# Nanobody design review: a HindI endonuclease subunit-like target

The target was a bacterial type I restriction enzyme HindI endonuclease subunit-like C-terminal domain-containing protein.

Target sequence: MRENLSEEELVIFDILTRPAPALSADERAEVKKVARDLLSRLKTLLVLNWRQKSAARSSLKLAIEDTLDSGLPRAYTPELYGQKCSAIFEHEYESYPEGDAGVYAGAG

Starting nanobody, numbered sequentially along the chain: EVQLVESGGGLVQTGGSLRLSCTASGSLSSIGDLGWYRQVPGTQYELVAGIISSGRTAYEDSVKGRFTISRDNAKNTLYLQMNSLKPEDTGMYYCAGYDRETRRNSWGQGTQVTVSS

This is the structural model for those sequences.
């Protein structure tokens, strides 16, 4: 496992931690893992024209909710979870307007 | 690495039903997010239905109420039940999912669905 975050992962990590609750070093490491896992998972859902496709948008929102709910430390309150879910979705919406070409690797 | 194989496509009349199956060579639990995609020749792939690891589902507006995605982890199989089929549902249907080991989508070879008027 890589110890350093890529630039794209760092943006997600910054969203998750600006602001953050008080976090221990172990909890901060958990948030780094969430940023990595989230980016790789979300990129598989960014199909062409995903912003205009209800299945793709909904799948992305569900995946964000699932990843943050299962991975973030308990110090994140339900309200902060909601704010982070919205912020992550808006970041993906602005950063991948046409999707990610890697989604289709291996398609027939 | 997990391989996905689709089956259940065929020729059906408008208003008919088909059930597509997608069987995984390994454990389906190693693939978190799964979906059914379709492509009409000359167009781009469209995600028509998705199911994430928690079991929550999402559908394209054009298939809501007609299609149902489900997974059976014990059988390593993903399903798409397609009811009230229309000619615009014609296309090659692929299952695909996020393989956590490779951190990429794995895609099946596809199964043809043809809906005649």
């Amino acid at each position: 496992m890589r110890e350093n975050l890529s630039e794209e992962e760092l943006v997600i990590f910054d969203i998750l931690t600006r602001p953050a609750p008080a976090l221990s070093a172990d909890e901060r490491a958990e948030v780094k893992k969430v940023a990595r896992d989230l980016l790789s998972r979300l990129k598989t859902l960014l199909v062409l024209n995903w912003r205009q496709k209800s299945a793709a948008r909904s799948s992305l929102k569900l995946a964000i909710e699932d990843t943050l709910d299962s991975g973030l430390p308990r110090a994140y309150t339900p309200e902060l979870y909601g704010q982070k879910c919205s912020a992550i979705f808006e970041h993906e919406y602005e950063s991948y307007p046409e999707g990610d070409a890697g989604v289709y690797a291996g398609a027939g | 690495e997990v391989q996905l194989v689709e089956s259940g496509g065929g020729l059906v009349q408008t208003g008919g039903s088909l059930r597509l199956s997608c069987t995984a060579s390994g454990s389906l639990s190693s693939i978190g997010d799964l979906g059914w995609y379709r492509q009409v020749p000359g167009t781009q792939y469209e995600l028509v239905a998705g199911i994430i690891s928690s079991g929550r589902t999402a559908y394209e507006d054009s298939v809501k109420g007609r299609f149902t995605i489900s997974r059976d982890n014990a059988k390593n199989t993903l399903y798409l039940q397609m009811n009230s089929l229309k000619p615009e549902d014609t296309g090659m249907y692929y299952c695909a999912g996020y393989d956590r080991e490779t951190r990429r989508n794995s895609w099946g070879q596809g199964t043809q669905v043809t809906v005649s008027s």

All structures and outcomes here were predicted computationally, and no binding was measured.

## Ser54 to Tyr, Ala58 to Ile, Tyr59 to Phe

If tested, this candidate was expected to come out far behind the starting design. In the binder's CDR2, Ala58 had rested against target Ser58, the Tyr59 backbone had hydrogen-bonded to target Ser54, and the binder's own Ser54 had lacked a steady partner. No reliable bound structure emerged, so no single substitution could be blamed.

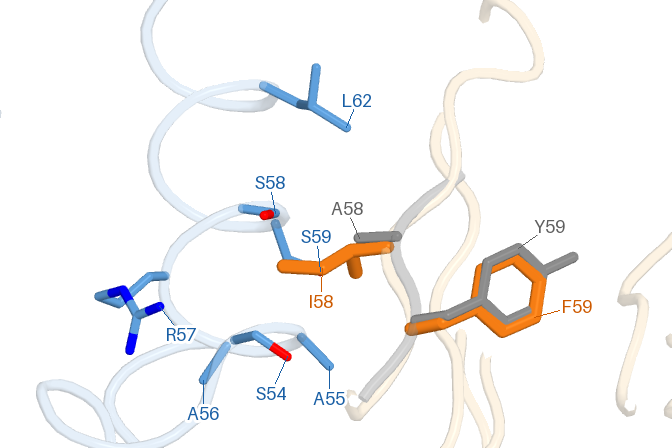
Ala58 to Ile and Tyr59 to Phe on the earlier pose, near target Ser54 and Ser58, with old side chains gray, new ones orange and target residues blue. Only one of the repeated predictions is pictured each time, with dashes for its possible hydrogen bonds; only those that persist from model to model count as bonds in the text.

## Tyr98 to Ser

With this CDR3 substitution, predicted binding went up, and it was carried forward. Tyr98 had lain against target Ser40 and Arg41, whereas serine met Thr44 on the same helix. Binder Ser54 gained a hydrogen bond and binder Arg56 a salt bridge, both to target Asp66. Removing the ring may have let the binder settle better, although its Arg103 now approached the like-charged target Arg41.

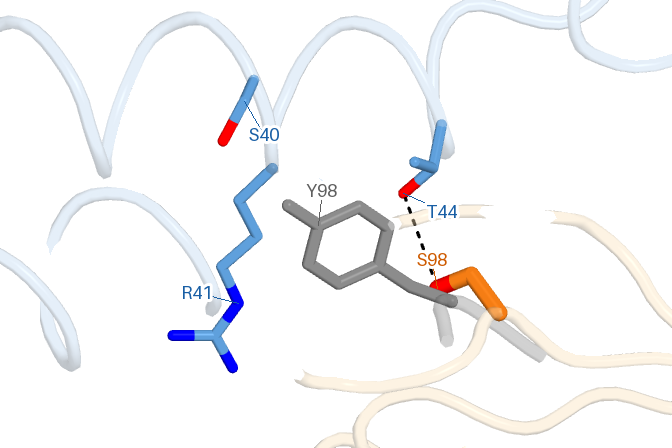
Tyr98 to Ser, with target Ser40, Arg41 and Thr44.

## Ile52 to Trp, Ala58 to Leu, Arg103 to Phe

Against the best design so far, the computed verdict was far worse. Ile52 had contacted target Leu62 and Asp66, Ala58 target Ser58, and CDR3's Arg103 target Ser40, Arg41 and Thr44. Extra CDR2 bulk may have crowded the target helix, but the new pose was too uncertain to tell.

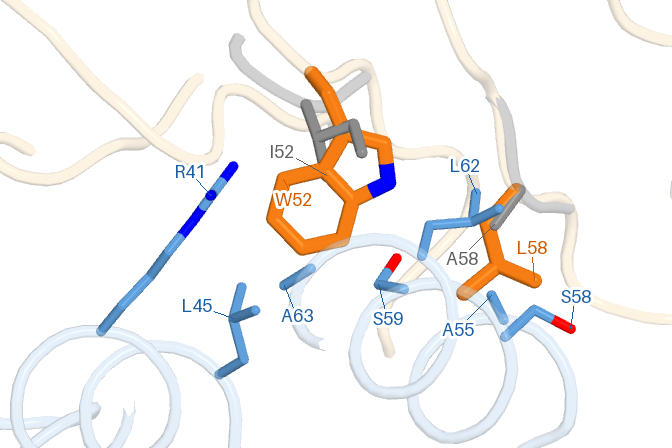
Ile52 to Trp and Ala58 to Leu on the earlier pose, near target Ser58 and Leu62.

## Asp33 to Asn, Ser98 to Tyr, Arg103 to Gly

After these substitutions, predicted affinity was far lower. Together they removed the charge behind CDR1 Asp33's salt bridge to target Arg41, restored the bulky ring at binder position 98 and stripped away the Arg103 side chain. The candidate could not be placed reliably.

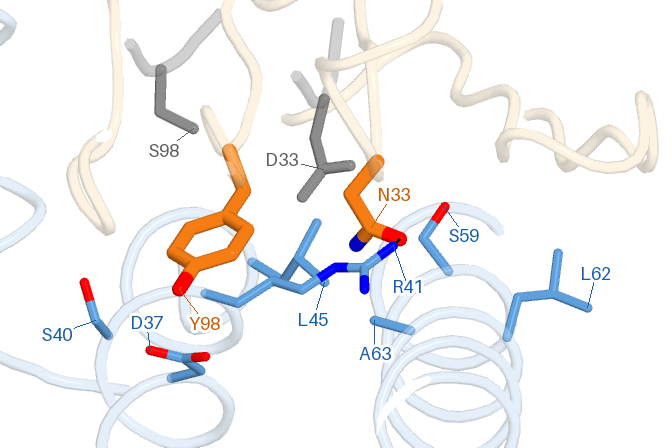
Asp33 to Asn and Ser98 to Tyr, with target Ser40 and Arg41.

## Arg56 to Asn

Set against the best design so far, this CDR2 variant was a stronger predicted binder and replaced it. Asparagine kept the contact with target Leu62 but gave up salt bridges to Glu65 and Asp66. Binder Ser53 took over from binder Ser54 in hydrogen-bonding to target Asp66. In the framework, Tyr37 met target Val47 and Trp107 bonded to the backbone of target Val103. Better seating apparently outweighed the lost charge pairing.

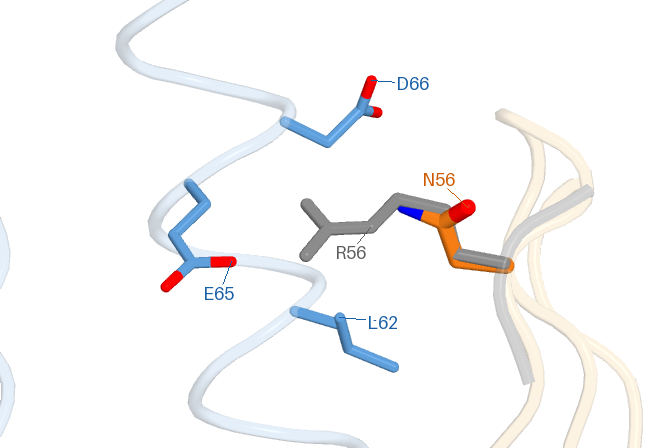
Arg56 to Asn, with target Leu62, Glu65 and Asp66.

## Ile52 to Trp, Ser54 to Lys, Ala58 to Leu

On this CDR2 combination, predicted binding fell sharply, leaving no dependable pose. Binder Ser54 had only grazed target Asp66, while Ile52 had sat against target Leu62 and Asp66, and Ala58 against target Ala55 and Ser58. Crowding was again plausible but unproven.

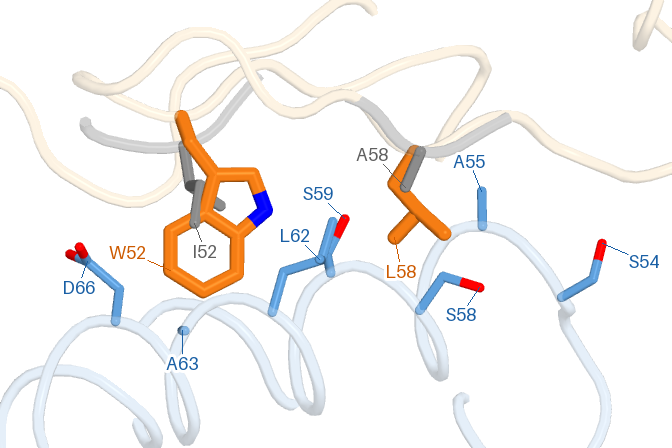
Ile52 to Trp and Ala58 to Leu on the earlier pose, near target Ser58, Leu62 and Asp66.

## Ser98 to Asn

In a test, this candidate was expected to trail the best design so far by a wide margin. Serine had hydrogen-bonded to target Thr44; asparagine still touched Thr44 but bonded to target Ser40 instead. Binder Arg103 lost its packing against target Arg41 and Thr44, suggesting that even a modestly larger residue here disturbed CDR3.

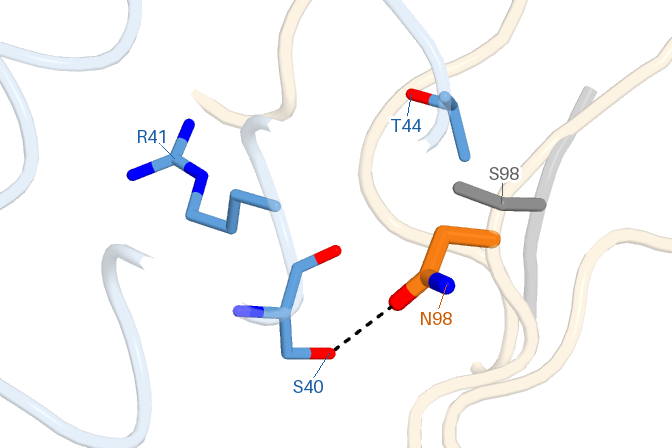
Ser98 to Asn, with target Ser40, Arg41 and Thr44.

## Asp33 to Glu, Gly50 to Arg, Ser98 to Asp

With these substitutions, modelled binding dropped steeply. They lengthened the acid paired with target Arg41, put a long cation where CDR2 Gly50 had skimmed target Ser59, and charged the residue facing target Thr44. Without a trustworthy pose, the cause remained unclear.

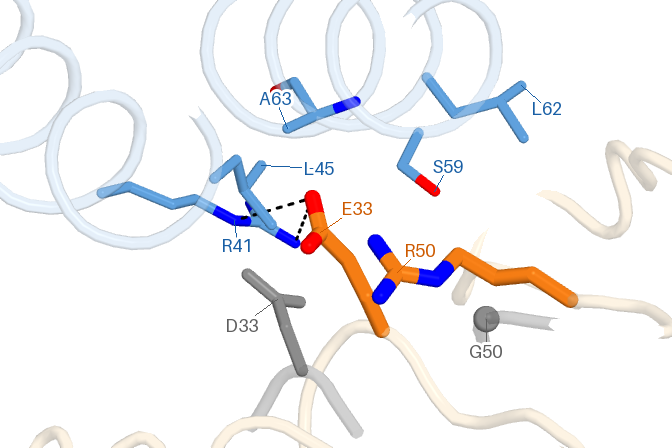
Asp33 to Glu and Gly50 to Arg, with target Arg41 and Ser59.

## Ser53 to Thr, Ser98 to Ala, Asn105 to Met

Compared with the best design so far, the prediction was better, and all three substitutions were kept. Thr53 only brushed target Arg41 and Asp66, to which serine had hydrogen-bonded, and Ala98 touched target Thr44 without the former hydrogen bond. In CDR3, Asn105 had bonded to the backbone of target Gly102 and Val103; methionine kept the packing against Val103 and also reached Thr44. Nonpolar contact may have repaid the lost bonds, though the credit could not be divided.

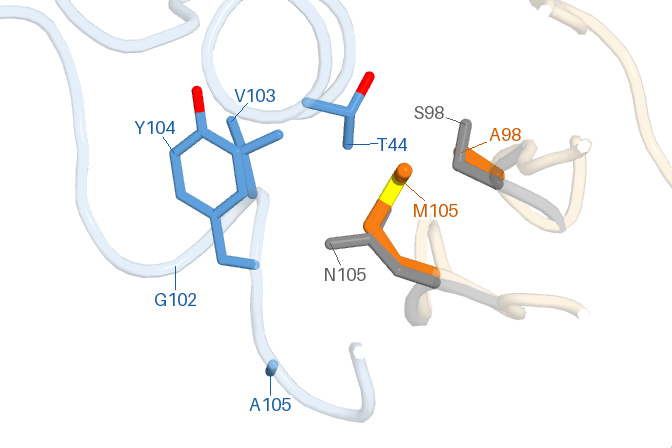
Asn105 to Met and Ser98 to Ala, with target Thr44, Gly102 and Val103.

## Asp33 to Gln

After this substitution, computed affinity was much lower. The salt bridge to target Arg41 became a neutral hydrogen bond, with packing against Arg41 and Ala63. The binder shifted, and its Gln44 and Tyr45 lost contact with target Leu48 and Tyr104, respectively. The charge pair seemed to anchor the pose.

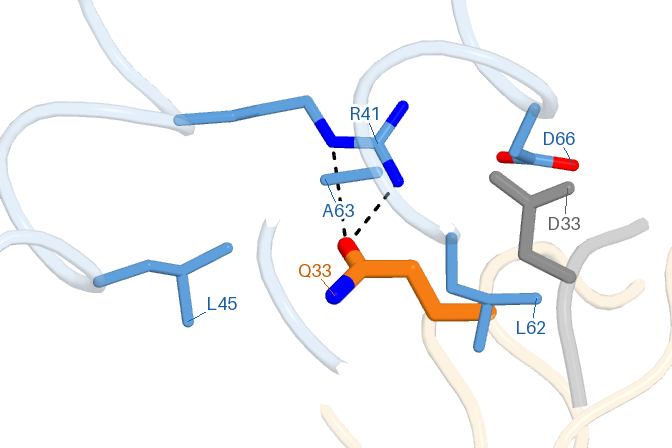
Asp33 to Gln, with the old binder laid onto the new pose, near target Arg41 and Ala63.

## Asp33 to Leu

This variant was a far weaker predicted binder than the best design so far. Leucine could not pair with target Arg41 and instead lay against Leu62 and Asp66 in a different pose. Hydrophobic contact appeared to be no replacement for the charge.

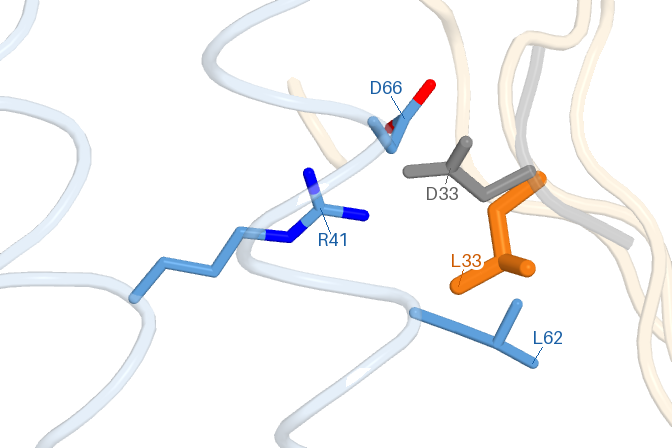
Asp33 to Leu, with the old binder laid onto the new pose, near target Arg41, Leu62 and Asp66.

## Thr53 to Ser

On this reversion, predicted binding stayed about level, and Thr53 was retained. Serine recovered hydrogen bonds to target Arg41 and Asp66 without clear benefit, perhaps because water could satisfy the same groups. The earlier gain therefore probably came from binder Ala98, Met105 or both.

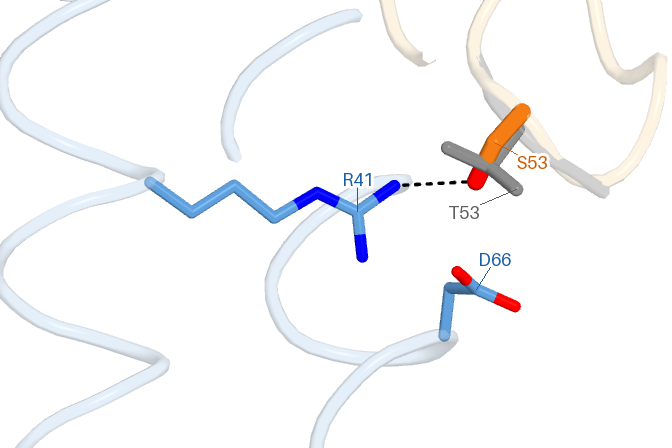
Thr53 to Ser, with target Arg41 and Asp66.

## Ser54 to Thr, Tyr59 to Leu, Arg103 to Thr

If tested, this candidate was expected to finish far behind the best design so far. Binder Thr54 pressed closer to target Asp66, and Leu59, like tyrosine, scarcely reached the target. Thr103 hydrogen-bonded to target Ser40 but lacked arginine's packing against Arg41. That loss may have mattered, but the contacts did not clearly explain so large a drop.

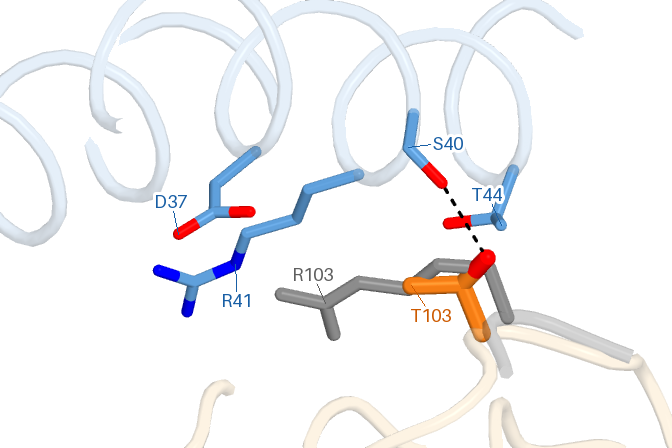
Arg103 to Thr, with target Ser40 and Arg41.

## Thr53 to Asp, Arg103 to Gln, Met105 to Trp

With this combination, predicted binding went down greatly. Asp53 lost threonine's light contact with target Asp66, possibly through charge repulsion. Gln103 left target Arg41, bonding to Ser40 and touching Thr44, while Trp105 kept methionine's partners with more bulk. Any of these could have contributed.

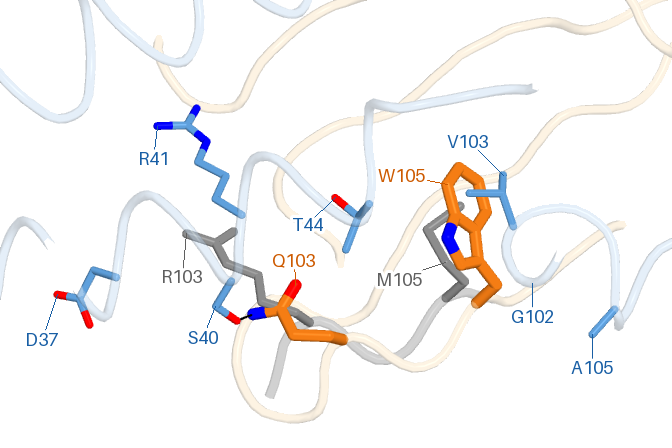
Arg103 to Gln and Met105 to Trp, with target Ser40, Arg41, Thr44 and Val103.

## Arg103 to Tyr

Against the best design so far, the computed result was about equivalent, so Arg103 stayed. Tyrosine kept the packing against target Ser40 and Arg41 while removing the like-charge encounter. Covering that surface seemed to matter more than charge.

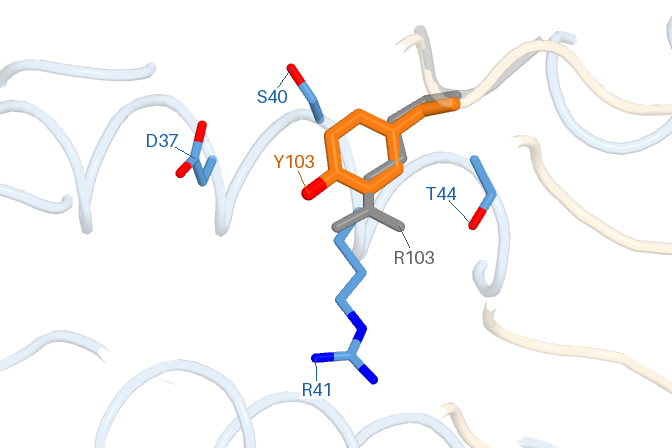
Arg103 to Tyr, with target Ser40 and Arg41.

## Asn56 to Leu

After this substitution, predicted affinity was about the same, and Asn56 remained. Both side chains rested against target Leu62, so greater hydrophobicity apparently added little.

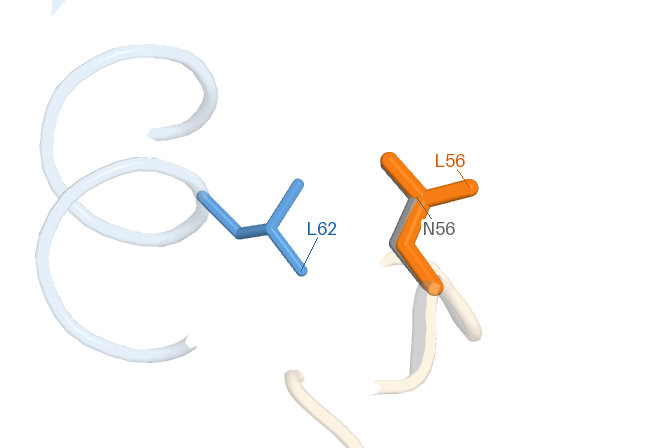
Asn56 to Leu, with target Leu62.

## Ser53 to Thr, Arg56 to Asn, Tyr98 to Ala, Asn105 to Met

The best design overall carried these substitutions and was predicted to bind far better than the start, with a confidently modelled interface.

Final sequence: EVQLVESGGGLVQTGGSLRLSCTASGSLSSIGDLGWYRQVPGTQYELVAGIITSGNTAYEDSVKGRFTISRDNAKNTLYLQMNSLKPEDTGMYYCAGADRETRRMSWGQGTQVTVSS

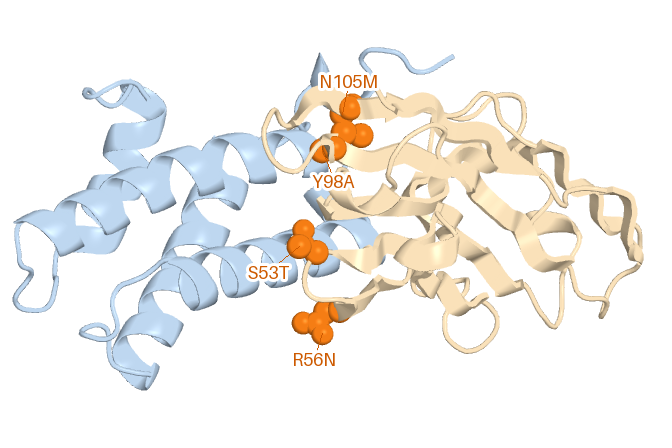
The whole final complex, with the target pale blue, the binder pale orange and side chains differing from the start as orange spheres.

## What the predictions favored

The predictions favored aspartate at binder position 33, paired with target Arg41, and a small residue at 98, alanine or serine, against target Thr44. Binder position 103 appeared to suit arginine or tyrosine covering target Ser40 and Arg41. Methionine at 105 spanned target Thr44 and Val103, although its benefit was never isolated. At binder position 56, neutral asparagine or leucine served against target Leu62, and position 53 accepted serine or threonine.

Unchanged binder residues carried the rest. Ile52 and Ala58 lay along the target helix from Ser58 to Asp66, and Glu60 and Asp61 hydrogen-bonded to target Ser54. Framework Gln44 and Leu47 met target Leu48, Ala55 and Ala56, while the binder's aromatic Tyr45 and Trp107 covered target Tyr104 and Ala107.

The predictions argued against neutralizing binder Asp33 or enlarging position 98. They also disfavored bulkier residues at binder positions 50, 52 and 58 and shorter ones at 103, though that evidence came only from combined substitutions.